# Antibody loop replacements against a Pseudomonas BON domain protein

The target is a BON domain-containing protein from the Pseudomonas syringae group, and the binder is an antibody Fv.

Target sequence: MGLDNLLVIRSKVDIQDIKRLIEEALARSSELDPTRIRICADGDQVKLEGTVHRWRERKAVEHIAWAVPGVKHVENHLLIT

Starting design: VH: QVQLVQSGAEVKKPGSSVKVSCKASGGTISKYFISWVRQAPGQGLEWMGWIIPRSGGTNYAQKFQGRVIITADESSNTAYMELNSLKSEDTAVYYCAKGGDLDLDYPLDLDYFPFDIWGQGTMVTVSS VL: DIVLTQTPLSLPVSLGDQASISCRSSQSLDDDDGDSDLHWYLQKPGQSPKLLIYKVSNRFSGVPDRFSGSGSGTDFTLKISRVEAEDLGVYFCSQDLGYGGYTFGAGTKLELK

A model of the two together, with the target as the first chain:
């Protein structure tokens, strides 16, 4: 449970790094609510699920996902509510 | 200040391949996504695909899926487009073009991707 | 796929005329905020295309104010209030799907009568 926080052996485990990097970028935005967004990473494929409030936010979340190193494909399933 | 400089004109035979380069100067290619657009003589513009050099992610227009390979090399600041199994119908000017900047710190500020910088174009002629 | 239909395909003018070019989309381009990712490019003879107008109505840097864009939904228009010789060439509308790709209209050739 706490091994990830206490000891980091830097390996190239793509799925954990991709999801974490997307989550960290979402957290830096004051206008996006990362708790309503789910990131599903399967190898180099990413699926975005959950909700946002505006079309501009939907585009921004997809932008973040595409910009993360190692991401080869993004499926955006975010709903606007 | 950002410029895209493309490789020179090429003459190819049907069935062969061509690889066109697009080198950025005045900017770092990993900050952009790069599209390839072609124009057959006297015809309109046709989008072929894009690459995000930072991640290696690509998207290809359905018409070119399976024949086009777009790559990038961050160390040389260059993107490439390779088109395989050339036919006479592939005779065209091939352009690279820069889309919007990738900025993970301010993702809400980048909400459009017009092609603001274009390369000079590369004529590829496919003839026997 | 979204199809963009430009009319007219050829637009003969005299210098000083007002010109109007239509771009119609097979589907609405509006998002929930009322914005549309529709852009206009000008390709002068022998040159690469150049960005003219982005997101319907925003003039790109260096574009004279005689160019204006408007529209929403499926219907978009580029207007030139007073055509000058440097405005001659082919105008393309383009729809930007973000990471989903791009489509272009077939072009409108602005030429002297």
């Amino acid at each position: 449970m706490g091994l990830d926080n206490l000891l980091v052996i830097r390996s190239k485990v793509d799925i954990q790094d991709i999801k974490r990097l997307i989550e960290e970028a979402l957290a830096r935005s004051s206008e996006l609510d990362p708790t309503r967004i789910r990131i599903c990473a399967d190898g180099d494929q990413v699926k975005l699920e959950g909700t946002v409030h505006r079309w501009r936010e939907r585009k921004a979340v997809e932008h973040i996902a595409w910009a993360v190193p190692g991401v080869k494909h993004v499926e955006n399933h975010l709903l606007i509510t | 200040q950002v410029q895209l400089v493309q490789s020179g004109a090429e003459v190819k035979k049907p069935g062969s391949s061509v690889k066109v380069s697009c080198k950025a100067s005045g900017g770092t290619i990993s900050k952009y996504f790069i599209s390839w657009v072609r124009q057959a003589p006297g015809q309109g513009l046709e989008w072929m695909g894009w690459i995000i050099p930072r991640s290696g992610g690509t998207n290809y227009a359905q018409k070119f899926q399976g024949r086009v390979i777009i790559t990038a090399d961050e160390s040389s600041n260059t993107a490439y487009m390779e088109l395989n199994s050339l036919k006479s119908e592939d005779t065209a000017v091939y352009y690279c073009a820069k889309g919007g900047d990738l900025d993970l710190d301010y993702p809400l500020d980048l909400d459009y991707f017009p092609f603001d910088i274009w390369g000079q174009g590369t004529m590829v002629t496919v003839s026997s | 796929d979204i199809v963009l239909t430009q009319t007219p395909l050829s637009l003969p003018v005299s210098l000083g005329d007002q010109a109007s070019i239509s771009c119609r989309s097979s589907q609405s381009l509006d998002d929930d905020d009322g914005d549309s990712d529709l852009h206009w490019y000008l390709q002068k003879p022998g040159q690469s295309p150049k960005l003219l107008i982005y997101k319907v109505s925003n003039r790109f840097s260096g574009v004279p104010d005689r160019f204006s864009g408007s529209g929403s939904g499926t219907d978009f228009t580029l207007k030139i209030s007073r055509v000058e010789a440097e405005d001659l060439g082919v105008y393309f509308c383009s729809q930007d799907l973000g990471y989903g790709g791009y489509t272009f209209g077939a072009g409108t050739k602005l030429e002297l009568k």

Every structure here is computed, and every gain, loss or tie is a prediction rather than a measurement. Binder residues carry H: for the heavy chain or L: for the light chain, and target residues have no prefix. Numbering is sequential along each chain.

The starting design sits mainly on the target helix that runs from Trp55 to Ala67. CDR-H3 lays leucines and a proline along Arg56, Ala60, His63, Ile64 and Ala67, and forms salt bridges to Arg28 and Arg56. CDR-H2 packs against Trp66 and hydrogen bonds to the loop beyond it. From the light chain, CDR-L1 meets Trp55 and Lys59, while L:Tyr99 of CDR-L3 rests on Glu62, His63 and Trp66.

## 1. H:Asp105 to Glu

Replacing H:Asp105 with Glu in CDR-H3 leaves the ranking about level. The aspartate forms a salt bridge with Arg28, on a neighbouring target helix. Glutamate has the same charge on a longer side chain but holds no steady contact, which suggests that the bridge contributes little. The starting design remains the running best.

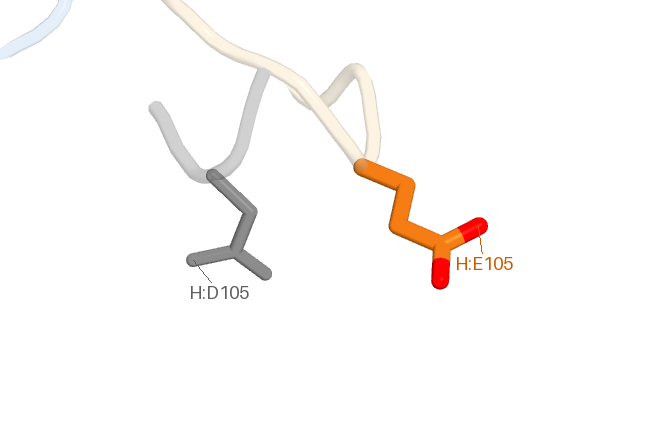
H:Asp105 to Glu, with the old binder overlaid on the new pose and no target residue near enough to draw; close-ups show old side chains in gray, new ones in orange and target residues in blue. Here and below, any dashes link polar atoms that lie close in one sampled model; the text counts only contacts that most of the models share.

## 2. H:Asp105 to Asn

With Asn at H:105, the variant again ranks about the same. Asparagine keeps the size of aspartate without its charge, and it only grazes Arg28. Elsewhere, H:Tyr112 settles against Lys59 and His63. A second way of losing the bridge at no evident cost supports reading it as dispensable. The replacement is not kept.

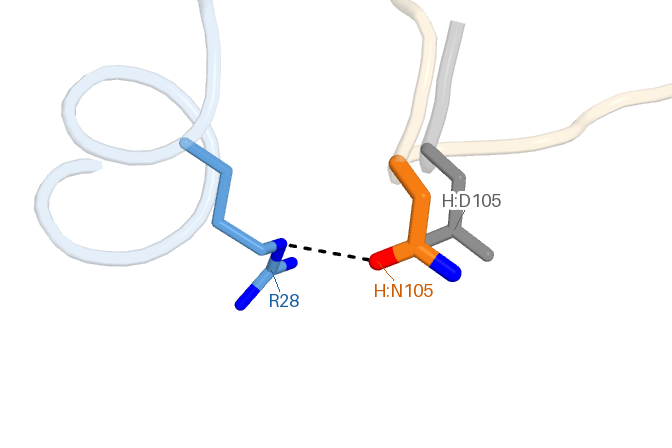
H:Asp105 to Asn, shown with target Arg28.

## 3. H:Leu102 to Thr

Changing H:Leu102 to Thr in CDR-H3 makes no real difference to the ranking. Both side chains pack against His63, so the smaller, more polar threonine appears sufficient for this contact. H:Ser55 gains packing on Ala67 and gives up its hydrogen bond to the Val71 backbone. Leucine stays.

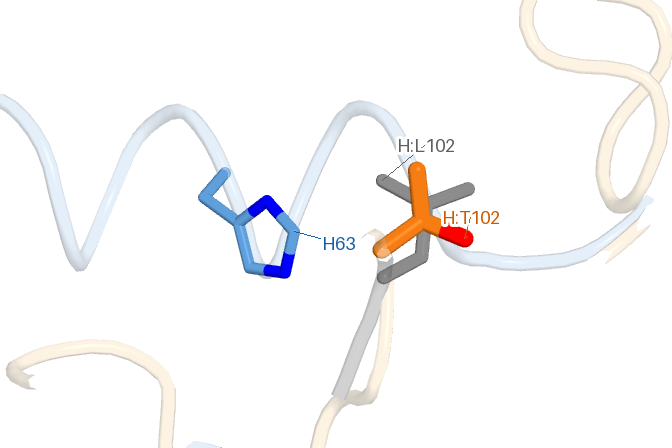
H:Leu102 to Thr, shown with target His63.

## 4. H:Leu110 to Thr and H:Tyr112 to Trp

This pair of CDR-H3 replacements ranks level with the running best. H:Leu110 packs on His63, and threonine in its place has no stable contact. Meanwhile the larger tryptophan at H:112 reaches His63, where tyrosine only brushes Lys59, so one contact may compensate for the other. H:Ser55 adds a backbone hydrogen bond with Gly70, and the Arg28 bridge disappears. Neither replacement is carried forward.

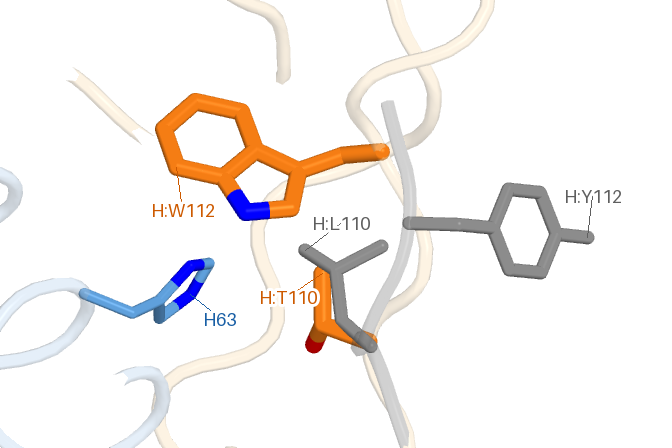
H:Tyr112 to Trp and H:Leu110 to Thr, shown with target His63 and the old binder overlaid on the new pose.

## 5. H:Asp111 to Thr and L:Asp31 to Ser

Removing these two negative charges, from CDR-H3 and CDR-L1, yields a tie. H:Asp111 packs against Arg56 and forms a salt bridge with it, and threonine does neither. Serine at L:31 still lies against Trp55, a contact that needs no charge. L:Asp33 picks up a hydrogen bond to the Arg56 backbone, perhaps offsetting the lost bridge. The running best is unchanged.

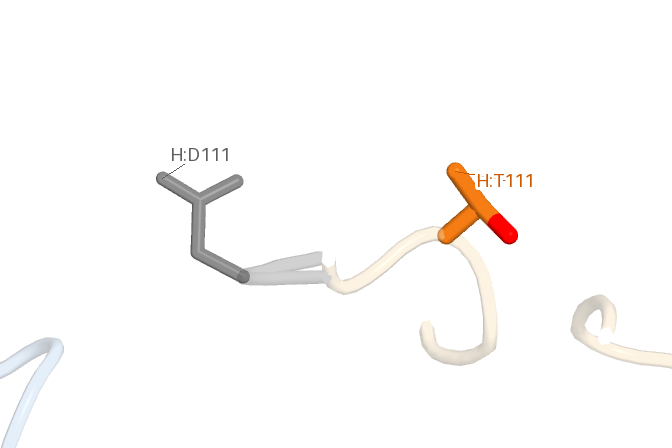
H:Asp111 to Thr, with the old binder overlaid on the new pose and no target residue near enough to draw.

## 6. H:Ser55 to Arg and H:Leu108 to Ser

With Arg at H:55 in CDR-H2 and Ser at H:108 in CDR-H3, the variant ranks lower. No reliable pose emerges, so only the old contacts offer clues. H:Ser55 hydrogen bonds to the backbone of Trp66 and Val71, a close fit that a long arginine may not manage. H:Leu108 packs on Glu31, Arg56 and Ala60, a surface that serine is probably too small to cover. Either change could be responsible, and both are dropped.

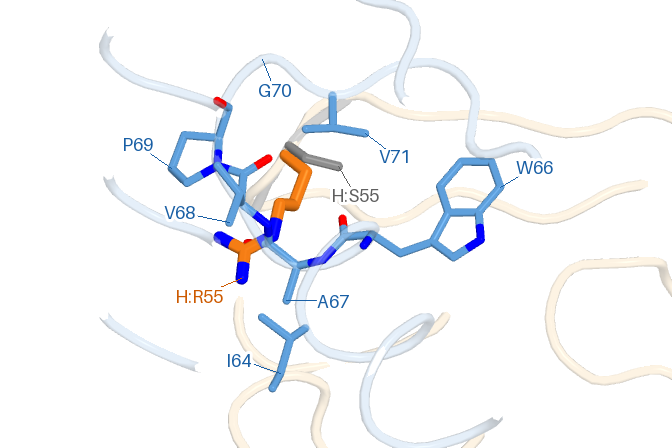
H:Ser55 to Arg, overlaid on the earlier design's pose beside target residues Ile64 and Trp66 through Val71.

## 7. H:Leu102 to Ser and L:Asp33 to Lys

The ranking falls far lower when H:Leu102 becomes Ser and L:Asp33, in CDR-L1, becomes Lys. Again the model cannot place the binder with confidence. The aspartate sits at the fringe of Arg54, Trp55 and Arg56, so lysine would bring a positive charge near two arginines. Serine may also lose the His63 packing that leucine and threonine both supply. The effects cannot be separated, and the starting design stands.

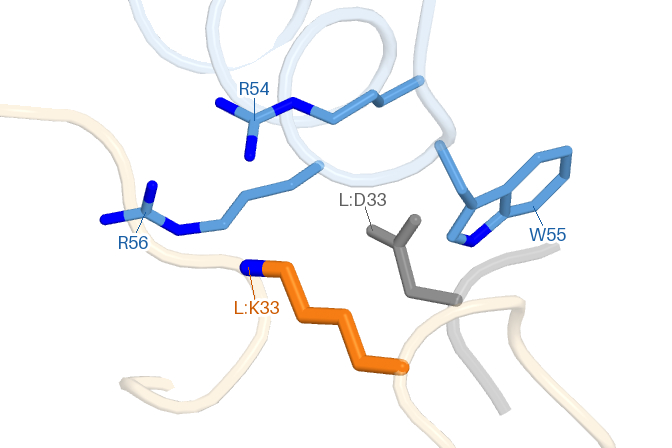
L:Asp33 to Lys, overlaid on the earlier design's pose beside target Arg54, Trp55 and Arg56.

## 8. H:Leu108 to Phe and H:Tyr112 to Leu

These two CDR-H3 replacements together rank higher. Phenylalanine keeps the leucine's packing on Glu31, Arg56 and Ala60 and extends it to Leu32 and Glu57, although the backbone hydrogen bond to Arg56 goes. Leucine at H:112 holds no steady contact, where tyrosine had only a marginal one. H:Thr58 gains a backbone hydrogen bond with Lys72, and the Arg28 bridge is lost.

A broad ring filling the space between the helix and the Glu31 loop is a plausible explanation, but neither replacement is tested alone. Both are carried forward in the new running best.

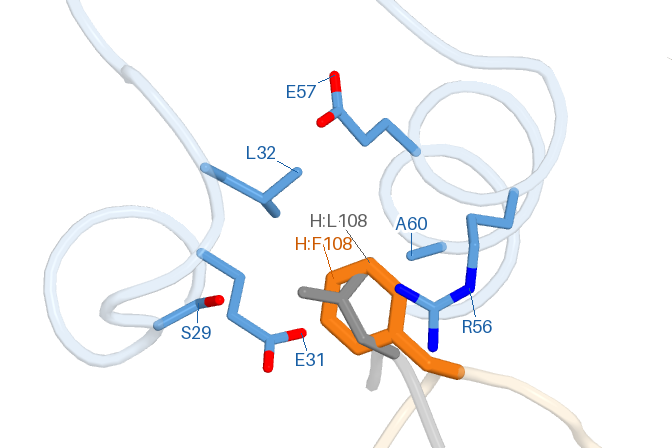
H:Leu108 to Phe, shown with target Ser29, Glu31, Leu32, Arg56, Glu57 and Ala60.

## 9. H:Ile52 to Asn and L:Tyr99 to Ile

Pairing Asn at H:52 in CDR-H2 with Ile at L:99 in CDR-L3 ranks far lower. H:52 trades nonpolar packing on Trp66 for a hydrogen bond to its backbone. Isoleucine at L:99 still touches His63 and Trp66, but lacks the tyrosine's contact with Glu62 and its hydrogen bond to His63. H:Phe33 gains packing on Trp66, while the H:Thr58 bond to Lys72 is lost. Both replacements alter the cluster around Trp66, so either may carry the cost. Neither is kept.

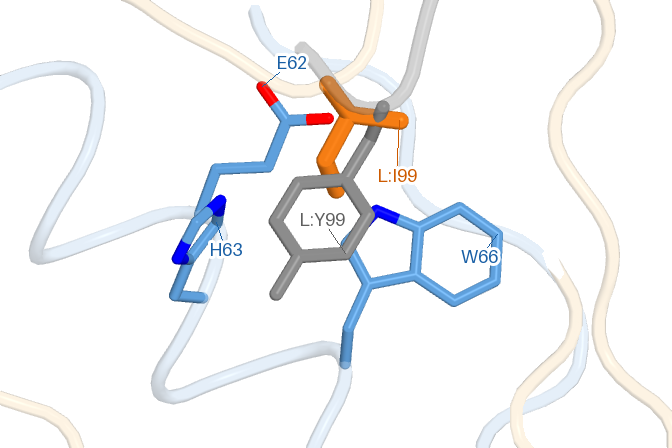
L:Tyr99 to Ile, shown with target Glu62, His63 and Trp66.

## 10. H:Phe108 to His and L:Tyr99 to His

Histidine at both positions sends the variant far lower. Neither new ring holds a steady contact, and the binder shifts on the target. H:Leu104 now makes a backbone hydrogen bond to Arg28, H:Pro107 meets Ser29, and the H:Thr58 bond goes. L:Lys55 ends up near the like charge of Arg56. Smaller, more polar rings apparently cannot stand in for both of these aromatics at once. The running best keeps Phe and Tyr.

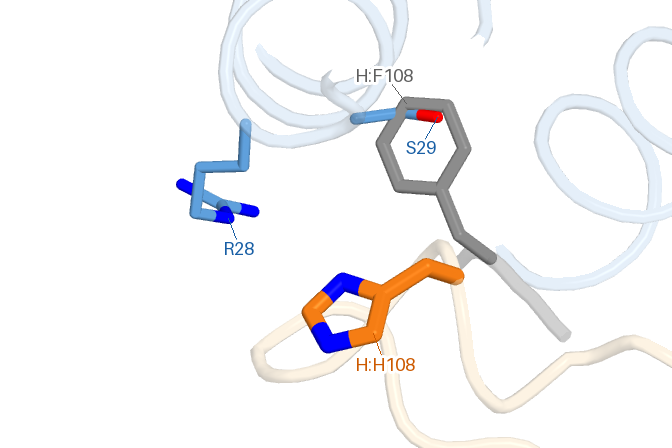
H:Phe108 to His, shown with target Arg28 and Ser29 and the old binder overlaid on the new pose.

## 11. H:Leu104 to Thr

On its own, H:Leu104 to Thr in CDR-H3 ranks lower. In the running best the leucine packs on Ala67, near the end of the helix, whereas threonine makes no lasting contact. This spot likely needs a nonpolar side chain with more reach than threonine offers. The variant is set aside.

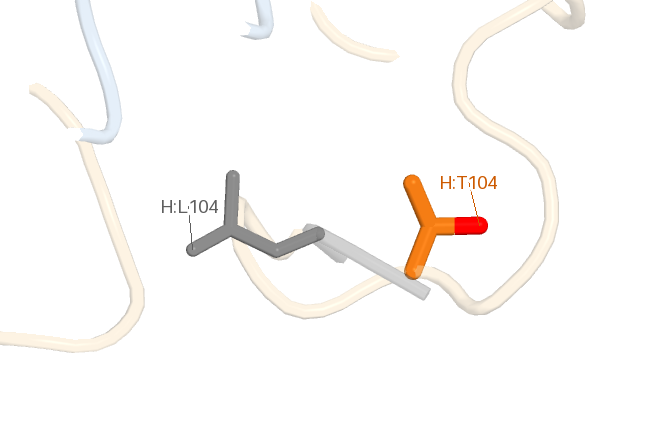
H:Leu104 to Thr, with the old binder overlaid on the new pose and no target residue near enough to draw.

## 12. L:Asp32 to Glu and L:Tyr99 to Leu

These light-chain replacements rank far lower. In the running best, L:Asp32 of CDR-L1 packs on Arg54 and Trp55, forming a salt bridge with the first and a hydrogen bond to the backbone of the second. The longer glutamate only skims these residues, along with His53 and Ile80. Leucine at L:99 behaves like isoleucine, keeping His63 and Trp66 but losing Glu62 and the hydrogen bond. The Arg28 bridge returns without rescuing the variant. Lost polar contacts at either site could explain the drop, and both replacements are discarded.

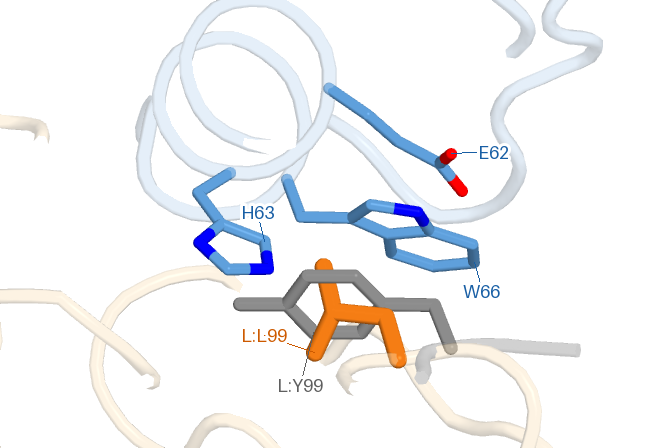
L:Tyr99 to Leu, shown with target Glu62, His63 and Trp66.

## 13. L:Tyr99 to Lys

Lysine at L:99, with nothing else changed, ranks far lower. The tyrosine's contacts with Glu62, His63 and Trp66 give way to a complex with no dependable pose. Although lysine could in principle pair with Glu62, it has no flat surface to offer His63 and Trp66. Taken with Ile, His and Leu, this suggests that the site favors a large ring together with a well-placed hydroxyl, though only this variant isolates the position. Tyrosine stays.

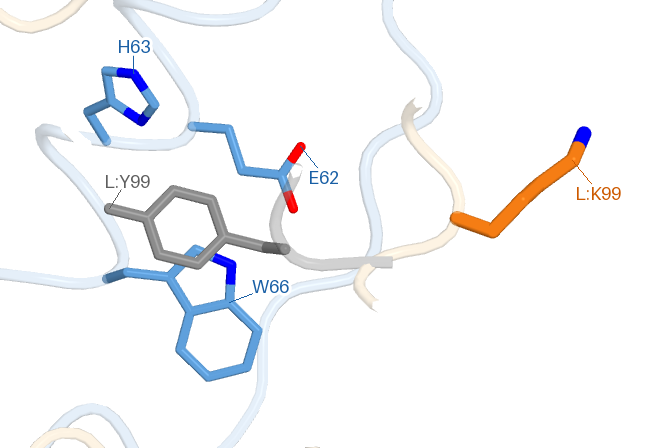
L:Tyr99 to Lys, overlaid on the earlier design's pose beside target Glu62, His63 and Trp66.

## 14. H:Ile52 to Phe and L:Asp37 to Thr

A far lower ranking follows from Phe at H:52 and Thr at L:37 in CDR-L1. Phenylalanine keeps the packing on Trp66 and adds Ala67, and H:Leu102 gains contact with His63. Threonine, however, loses the aspartate's salt bridge with Lys59. That loss is the most visible cost, although the bulkier ring could also fit poorly despite its extra contact. The running best holds.

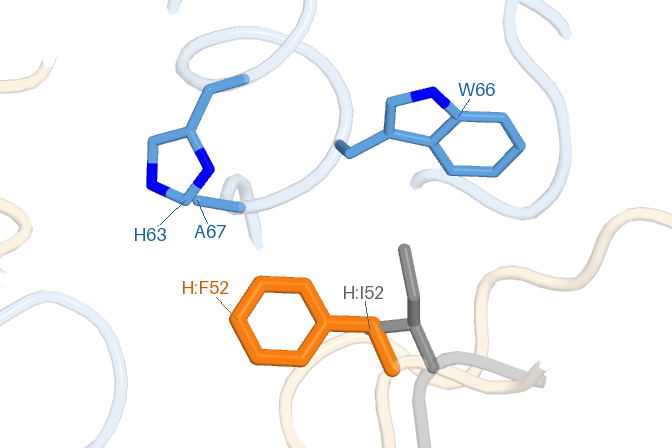
H:Ile52 to Phe, shown with target His63, Trp66 and Ala67.

## 15. H:Leu104 to Ile

The single replacement H:Leu104 to Ile ranks higher. Where leucine packs only on Ala67, isoleucine also reaches Ala25 and Ile64, spanning both helices. H:Leu102 packs on His63, and the Arg28 bridge re-forms. Isoleucine matches leucine in size but branches nearer the backbone, so shape probably explains the gain. Threonine branches the same way yet ranks lower, which suggests that nonpolar bulk is needed too. This variant becomes the running best.

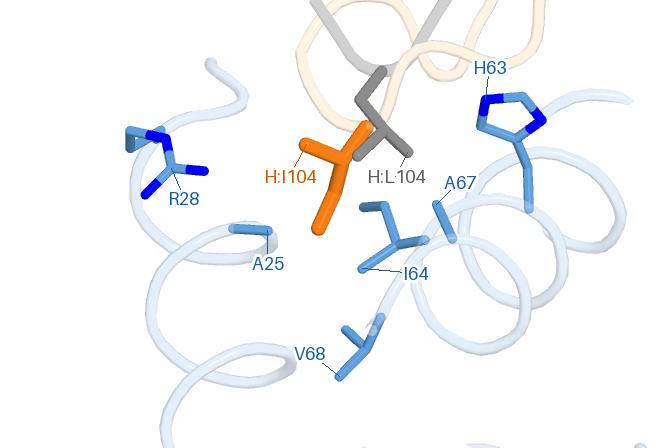
H:Leu104 to Ile, shown with target Ala25, Arg28, His63, Ile64, Ala67 and Val68.

## The best design

The best design overall carries H:Leu104 to Ile, H:Leu108 to Phe and H:Tyr112 to Leu. It ranks far higher than the start, and its predicted interface is moderately confident.

Final design: VH: QVQLVQSGAEVKKPGSSVKVSCKASGGTISKYFISWVRQAPGQGLEWMGWIIPRSGGTNYAQKFQGRVIITADESSNTAYMELNSLKSEDTAVYYCAKGGDLDIDYPFDLDLFPFDIWGQGTMVTVSS VL: DIVLTQTPLSLPVSLGDQASISCRSSQSLDDDDGDSDLHWYLQKPGQSPKLLIYKVSNRFSGVPDRFSGSGSGTDFTLKISRVEAEDLGVYFCSQDLGYGGYTFGAGTKLELK

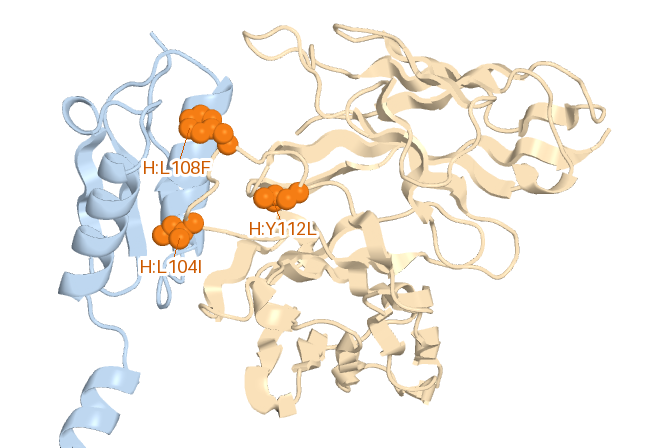
The whole final complex, with the target in pale blue, the binder in pale orange and side chains that differ from the start as orange spheres.

## What this target wants

The predictions favor close nonpolar packing along the Trp55 to Ala67 helix. H:104 suits isoleucine, set against Ala25, Ile64 and Ala67. H:108 appears to suit phenylalanine, reaching from Arg56 and Ala60 to Leu32, though its gain comes paired with leucine at H:112. L:99 favors tyrosine, which packs on Glu62, His63 and Trp66 and hydrogen bonds to His63.

Evidence from paired replacements more tentatively favors keeping isoleucine at H:52 against Trp66, a small serine at H:55, and aspartates at L:32, L:33 and L:37 facing Arg54 and Lys59. The charges at H:105, H:111 and L:31 appear optional, and H:102 tolerates threonine.

The predictions argue most directly against threonine at H:104 and lysine at L:99. They also caution against other substitutes for that tyrosine, small or polar residues at H:108, and positive charge near Arg54 and Arg56.